The target is the small subunit of an NAD(P)H-dependent nitrite reductase from Pseudomonadota. Its binding site consists mostly of two loop segments, together with a histidine in a helix and a lysine in a strand. The binder is an antibody Fv, and all outcomes are predictions drawn from computed structures of the complex, not measurements.

Target sequence: MTEWVKVCSKSELPDDSGVGALVHGHQIALFYQAELDRVFAIDNHDPVMDANVICHGIIGDLKGQWVVASPLLKQHYNLETGQCLEKSELRLRVWPVRVCQDQIEVQWAGA

Starting Fv: VH: EVQLLESGGGLVQPGGSLRLSCAASGFTSDDYVESWVRQAPGKGLEWVSAIIVVDGSTYYADSVKGRFTISRDNSKNTLYLQMNSLRAEDTAVYYCARSELSYMTAFDLWGRGTLVTVSS VL: QSVLTQPPSVSAAPGQKVTISCSGSSSTGDIKFVSWYQQLPGTAPKLLIYDDSERPSGIPDRFSGSKSGTSATLGITGLQTGDEADYYCGTFEVEKRQAVFGGGTKLTVL

Predicted complex (target, then binder):
């Protein structure tokens, strides 16, 4: 079953900087891209280093894809699909996200 | 002044334990990785362990896994290395070092080291 | 045993140029995020080069780094007697999630 979980206000997301959010014990990285006026939600866990650091990464456009670069070893993950550009076997979970009356909500699908 | 200061070294018998400390001052640690690097007398550098300060993830060299534990007390801005089941080959000067999160293998600040001698 | 091989020693006269190599094994593949350190006698190491070729603030441009595939090189021009030290390369072994240093190179300035 799915539910929308309120995590923060849109004003708490700095332009192009990440914020970590805890949703039912799961760490999610949120990014606001100002040129697109769009929020992305992706798993905060970097599987290469087994560390919760994705929200400390830098977002950008790389070869026509919006990506986040992990701060540690610079792996790039597509913000829409979670696909790692350097390691085809790696994919982060992406989360449906919406803005309702200036509140950021993430869709929690359970297990 | 930005610095790292190690303490806690000394003489210990094989099989014994010792706890090293590294006090950090002059910088906010959240954006850093903190590491222990050792150097046996007359030998090269050997990376021992690291902790990512922001999330607490830890990493160890194979030579110390299961015997050494890295930890940090953020309220004291102090890094620790708990060394158990010590062996003669653990004899070394132990440095603490830091790196920026974005350049985790670039140790840009080092302490002066503390000597650990494991001898019967 | 180090996965990074450096020559044990190099030497050159003051004012000359020297290079120090750092090679990964053929079985380990490419080396990444190479750093170089100078260790003067009786002191802690000092970062010279990071991210393969970048110099921290305060390191003169006579120190340079480069990388090609499984090999990296530290270049030192205009050698000074104060450059006499041990030099280490460092990299990251991704599969083990471990940093690793080369065995070190002693530079003698004759």
């Amino acid at each position: 079953m799915t539910e929308w979980v309120k995590v923060c206000s849109k004003s708490e997301l700095p332009d192009d900087s990440g914020v970590g959010a805890l949703v039912h014990g799961h760490q999610i990285a949120l990014f606001y891209q100002a040129e697109l006026d769009r929020v992305f939600a992706i798993d905060n866990h970097d599987p290469v280093m087994d560390a919760n650091v994705i929200c400390h990464g830098i977002i950008g456009d790389l070869k026509g894809q919006w990506v986040v670069a992990s701060p540690l070893l610079k792996q790039h993950y597509n913000l829409e699909t979670g696909q790692c550009l350097e390691k085809s076997e790696l994919r982060l979970r992406v989360w449906p996200v919406r803005v309702c009356q200036d509140q950021i909500e993430v869709q929690w699908a359970g297990a | 002044e930005v610095q790292l200061l190690e303490s806690g070294g000394g003489l210990v018998q094989p099989g014994g334990s010792l706890r090293l400390s590294c006090a950090a001052s002059g910088f906010t640690s959240d954006d850093y990785v903190e590491s222990w690097v050792r150097q046996a007398p007359g030998k090269g550098l050997e990376w021992v362990s690291a902790i990512i300060v922001v999330d607490g993830s830890t990493y160890y060299a194979d030579s110390v896994k299961g015997r050494f534990t890295i930890s940090r007390d953020n309220s004291k801005n102090t890094l620790y290395l708990q060394m158990n089941s010590l062996r003669a080959e653990d004899t070394a000067v132990y440095y603490c070092a830091r790196s920026e999160l974005s350049y985790m293998t670039a140790f840009d600040l080092w302490g002066r080291g503390t000597l650990v001698t494991v001898s019967s | 045993q180090s996965v990074l091989t450096q020559p044990p020693s190099v030497s050159a006269a003051p004012g000359q140029k020297v290079t120090i190599s750092c090679s990964g094994s053929s079985s380990t593949g490419d080396i990444k995020f190479v750093s170089w350190y100078q260790q003067l006698p009786g002191t802690a190491p000092k970062l010279l080069i990071y991210d393969d070729s970048e110099r921290p603030s305060g390191i003169p441009d006579r120190f340079s780094g480069s990388k090609s595939g499984t090999s990296a090189t530290l270049g030192i021009t205009g050698l000074q007697t104060g450059d006499e030290a041990d030099y280490y390369c460092g990299t990251f072994e991704v599969e083990k999630r471990q940093a690793v240093f080369g065995g070190g190179t002693k530079l003698t300035v004759l």

Numbering is sequential along each chain. Binder residues are marked HC (heavy chain) or LC (light chain), and unmarked residues belong to the target.

Initially, HC I52, HC L101, HC M104, LC F33, LC F92 and LC V94 cover a nonpolar patch formed by M49, P71, L72 and L73. HC D55, HC S57, HC Y59 and LC R97 hydrogen-bond to the backbone of the P47–N52 loop. Each mutant is compared with the parent, the best design up to that point.

## Mutant 1

HC Y59W/LC F33I sends computed binding sharply down. In the parent, HC Y59 (CDR-H2) lies against M49 and hydrogen-bonds to its backbone, while LC F33 (CDR-L1) rests on L73 and K74. Tryptophan lacks the hydroxyl and isoleucine the flat ring, so either could be responsible. The mutant has no reliable pose to inspect.

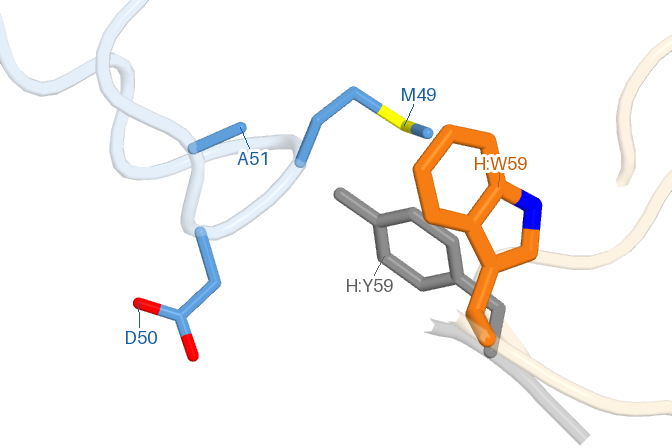
HC Y59W near M49, D50 and A51, with the old side chain gray, the new one orange and target residues blue. Only one of the repeated predictions is pictured each time, with dashes for its possible hydrogen bonds; some don't hold up in repeat predictions, and the text doesn't count them.

## Mutant 2

With HC D31E/E100K/S102D, computed binding is essentially unchanged. HC positions 31 and 100 make no lasting target contact before or after. HC D102 (CDR-H3) keeps the serine's hydrogen bond to K74, which uses the binder's backbone and so need not depend on the side chain. The parent stays.

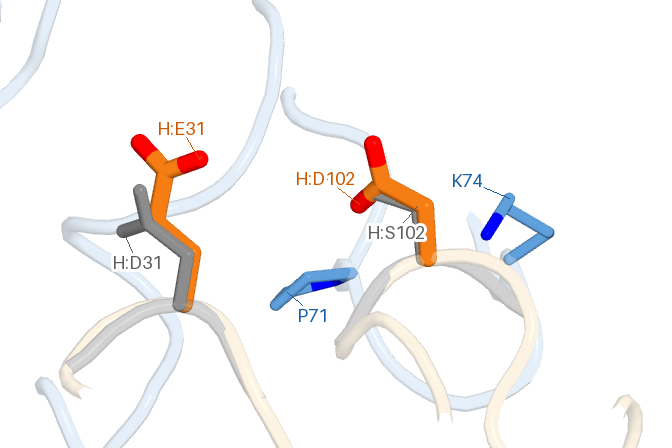
HC S102D and HC D31E, with P71 and K74.

## Mutant 3

Computed binding drops steeply for HC I52Y/S102D, and the complex cannot be modeled with confidence. Since HC S102D was tolerated in mutant 2, suspicion falls on the tyrosine. HC I52 (CDR-H2) sits against L72, where a long, hydroxyl-tipped ring may not fit.

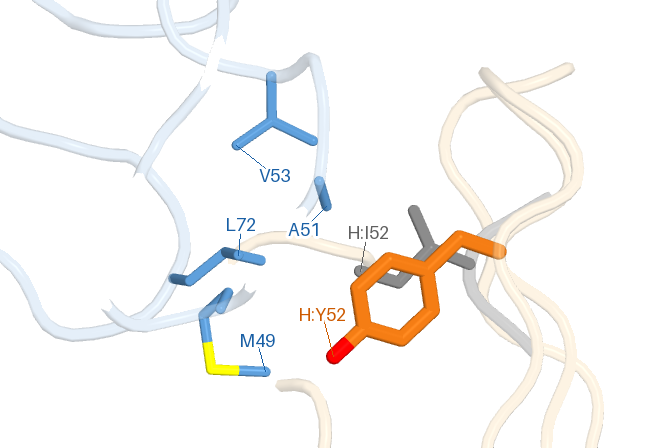
HC I52Y among M49, A51, V53 and L72.

## Mutant 4

HC D31E/S102D/LC F92I raises computed binding and becomes the parent. HC E31 (CDR-H1), one methylene longer than aspartate, now hydrogen-bonds to H56. LC I92 (CDR-L3) touches M49 and L73 as phenylalanine did, HC D102 keeps its bond to K74, and HC D55 loses contact with A51.

Both HC substitutions appeared in mutant 2 without benefit, which hints that the smaller LC side chain fits better. That mutant also carried HC E100K, however, so the credit cannot be assigned.

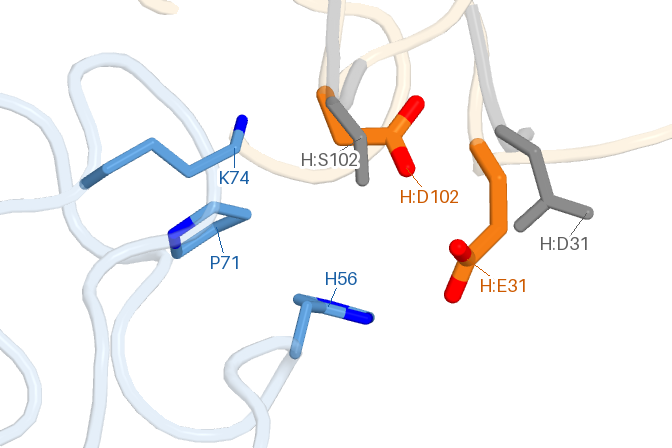
HC S102D and HC D31E, with H56, P71 and K74.

## Mutant 5

HC L101G alone causes a large fall in computed binding. The CDR-H3 leucine spans H56, P71 and L72, and without it no dependable pose emerges. Glycine probably leaves that surface uncovered and may also loosen the loop.

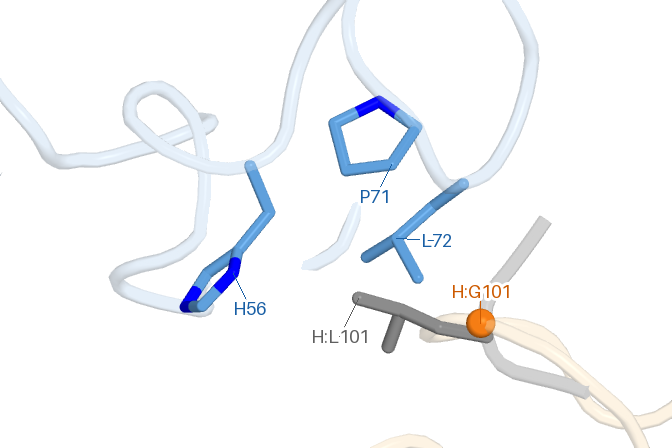
HC L101G laid onto the parent's pose, with H56, P71 and L72.

## Mutant 6

For HC D30Y/Y59F/D102E, computed binding goes down. HC F59 still touches M49 but has no hydroxyl for the backbone bond, and HC position 30 remains off the target. HC E102 now leans on K74 and bonds backbone to backbone with P71.

Nearby, LC D51 gains a salt bridge to K74, HC Y103 touches that lysine and HC D55 meets V53, while HC E31 and HC L101 both leave H56. The new contacts apparently fail to repay the losses at M49 and H56.

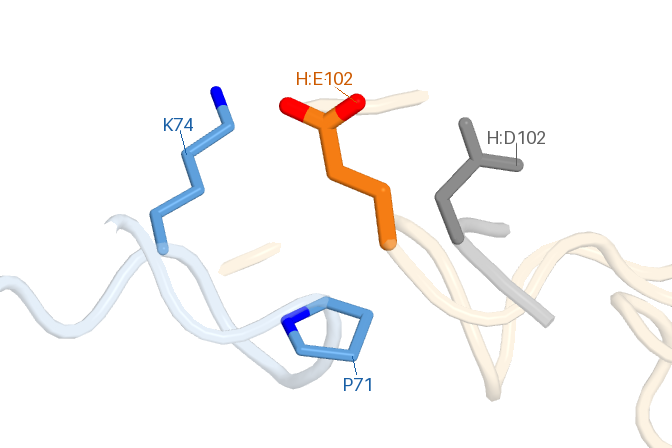
HC D102E beside P71 and K74.

## Mutant 7

Computed binding falls a long way with HC D55G/LC R97L. HC G55 gives up the aspartate's contact and backbone bond with N52. LC L97 (CDR-L3) still touches M49, but cannot replace the arginine's hydrogen bonds to the backbone of P47 and V48. The pose shifts, separating HC E31 from H56 and LC I92 from M49. Polar anchors at both ends of the target loop vanish together, so their individual worth is unknown.

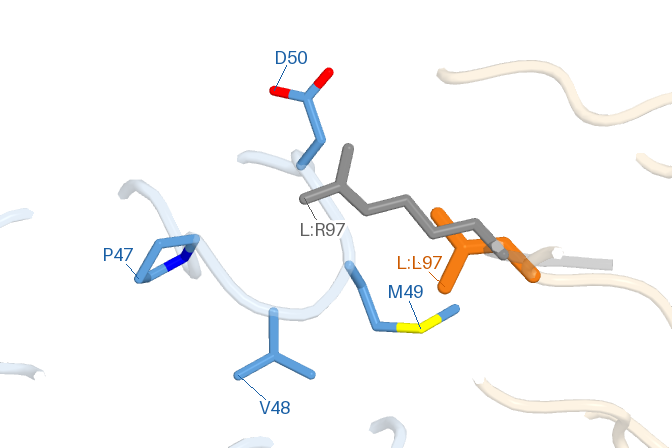
LC R97L beside P47, V48, M49 and D50.

## Mutant 8

HC V54I/Y59V/LC I92K brings computed binding far down and yields no credible pose. The substitutions enlarge the CDR-H2 side chain against H56, remove the tyrosine's ring and hydroxyl from M49, and put a charge between M49 and L73. Burying lysine on nonpolar surface is a plausible cost, though it is not tested alone.

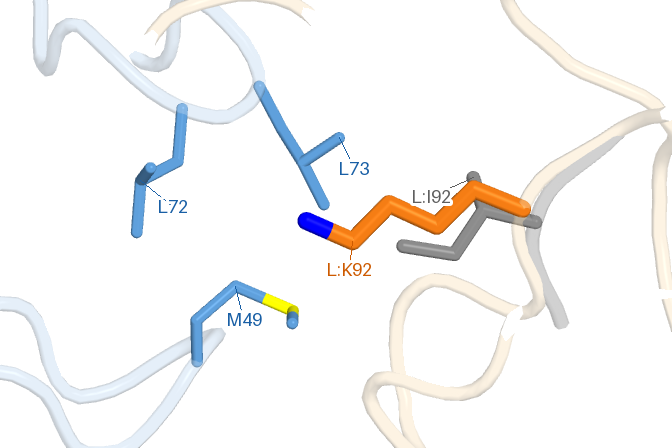
LC I92K laid onto the parent's pose, with M49, L72 and L73.

## Mutant 9

A large loss of computed binding follows HC Y59W/LC I92Y. Both parent residues touch M49, and both replacements are bulkier, so crowding there is possible, although the pose is too uncertain to show it. Phenylalanine fitted at LC position 92 in the starting design, so any penalty from tyrosine may involve its hydroxyl.

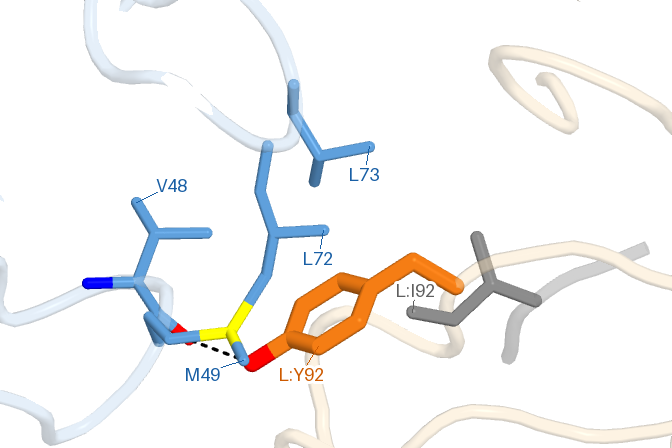
LC I92Y near V48, M49, L72 and L73.

## Mutant 10

HC V54A/LC I92L/A99I leaves computed binding about level. HC A54 still reaches H56, LC L92 still covers M49 and L73, and LC I99 stays clear of the target. HC E31, HC I52 and HC D55 add packing against H56, V53 and A51, respectively, while HC M104 leaves L72. These nonpolar exchanges seem tolerated, but the parent is retained.

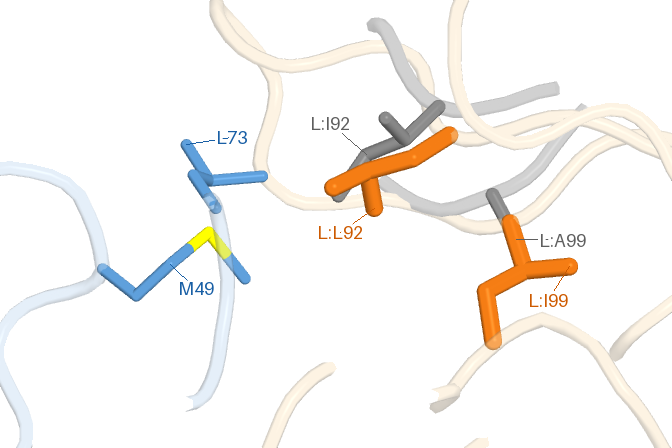
LC I92L and LC A99I, with M49 and L73.

## Mutant 11

Computed binding declines with HC E31D/Y59H. The shorter HC D31 no longer bonds to H56, whereas HC H59 preserves both of the tyrosine's interactions with M49, and HC D102 gains a salt bridge to K74. The lost H56 bond is the visible cost, but histidine may also be a poorer partner for methionine.

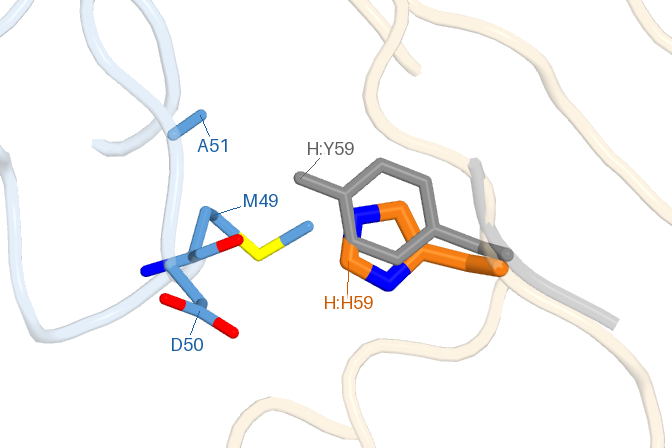
HC Y59H next to M49, D50 and A51.

## Mutant 12

Under HC V33I/LC A99I, computed binding goes up, and the mutant replaces the parent. HC I33 (CDR-H1) just grazes L72, which valine did not reach, and LC I99 again has no stable target contact. LC R97 gains contact with D50, but HC E31 loses its H56 bond and HC M104 leaves L72. These contacts do not readily explain the gain, and neither substitution is isolated.

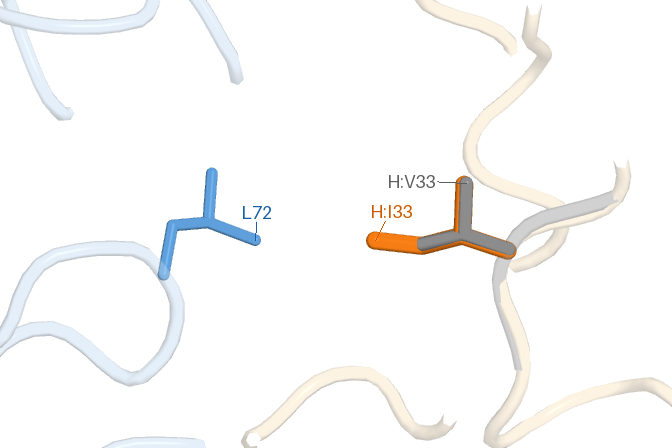
HC V33I near L72.

## Mutant 13

LC T28L makes no appreciable difference to computed binding. Neither side chain at this CDR-L1 position engages the target, and LC F33 loses its contact with K74 at no evident cost. The substitution is not kept.

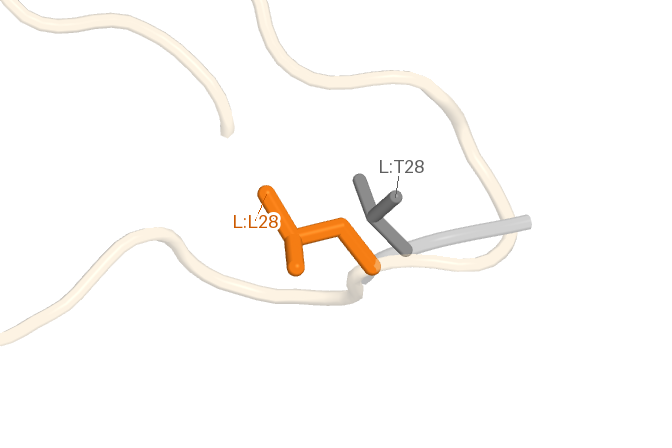
LC T28L, with no target residue close enough to draw.

## Mutant 14

HC Y32N increases computed binding and is carried forward. Neither tyrosine nor asparagine holds a contact with the target, but the neighboring HC E31 regains its hydrogen bond to H56 and also packs against it. The effect is probably indirect, with the smaller residue letting CDR-H1 settle toward the histidine.

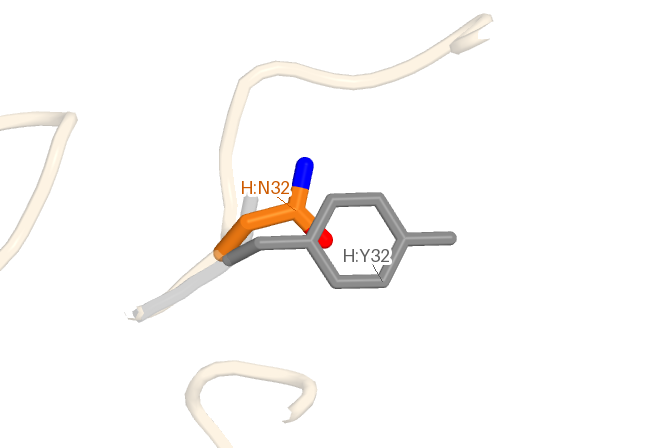
HC Y32N, with no target residue near enough to show.

## Mutant 15

With HC S57E/LC R97E, computed binding plunges and no trustworthy pose is found. HC S57 only brushes D50, A51 and N52 in the parent, while LC R97 bonds to the P47 and V48 backbone and lies along M49 and D50. Glutamate cannot donate those bonds, and both new carboxylates could be repelled by D50.

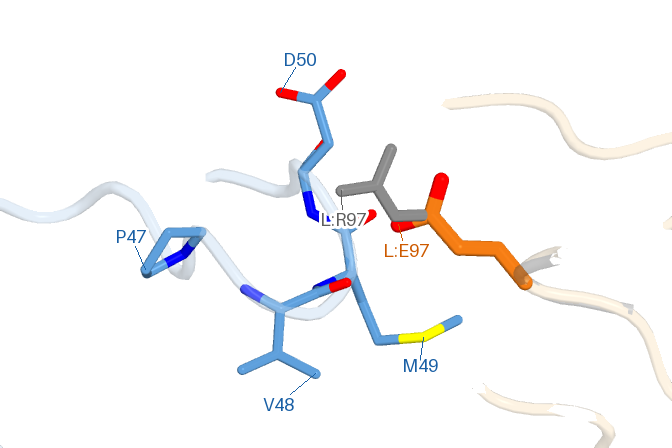
LC R97E laid onto the parent's pose, with P47, V48, M49 and D50.

## The final design and the site's preferences

The best design is mutant 14, which carries HC D31E/Y32N/V33I/S102D and LC F92I/A99I. Its computed binding is far above that of the starting Fv, and its interface is modeled with confidence.

Final Fv: VH: EVQLLESGGGLVQPGGSLRLSCAASGFTSDENIESWVRQAPGKGLEWVSAIIVVDGSTYYADSVKGRFTISRDNSKNTLYLQMNSLRAEDTAVYYCARSELDYMTAFDLWGRGTLVTVSS VL: QSVLTQPPSVSAAPGQKVTISCSGSSSTGDIKFVSWYQQLPGTAPKLLIYDDSERPSGIPDRFSGSKSGTSATLGITGLQTGDEADYYCGTIEVEKRQIVFGGGTKLTVL

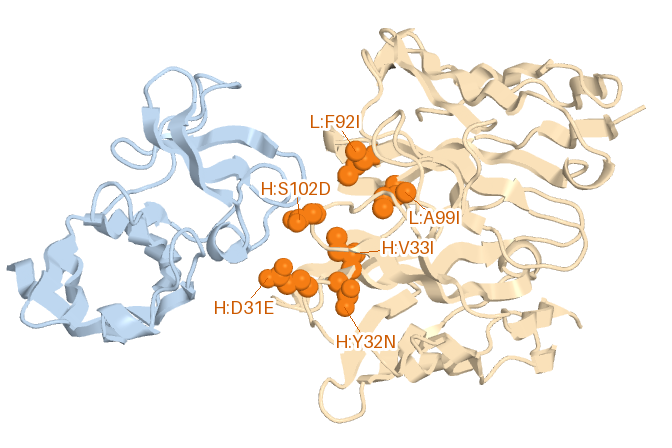
The final complex, with the target pale blue, the binder pale orange and side chains that differ from the start as orange spheres.

The predictions favor nonpolar side chains of moderate size over M49, P71, L72 and L73. HC L101 has the most direct support, and is joined by HC I52, HC M104, LC F33, LC V94 and isoleucine or leucine at LC position 92.

Along the P47–N52 loop, they favor hydrogen bonds to the backbone from LC R97, HC Y59 and HC D55. Every mutant altering these residues lowers computed binding, though always alongside other substitutions. H56 appears to suit a small nonpolar residue at HC position 54 and glutamate at HC position 31, helped by the adjacent HC N32. K74 is held through the backbone of HC D102, and salt bridges to it appear only in mutants that lose ground overall.

The models argue most clearly against removing the HC L101 side chain. More tentatively, they disfavor bulkier aromatics at HC positions 52 and 59, lysine or tyrosine at LC position 92, and added negative charge beside D50.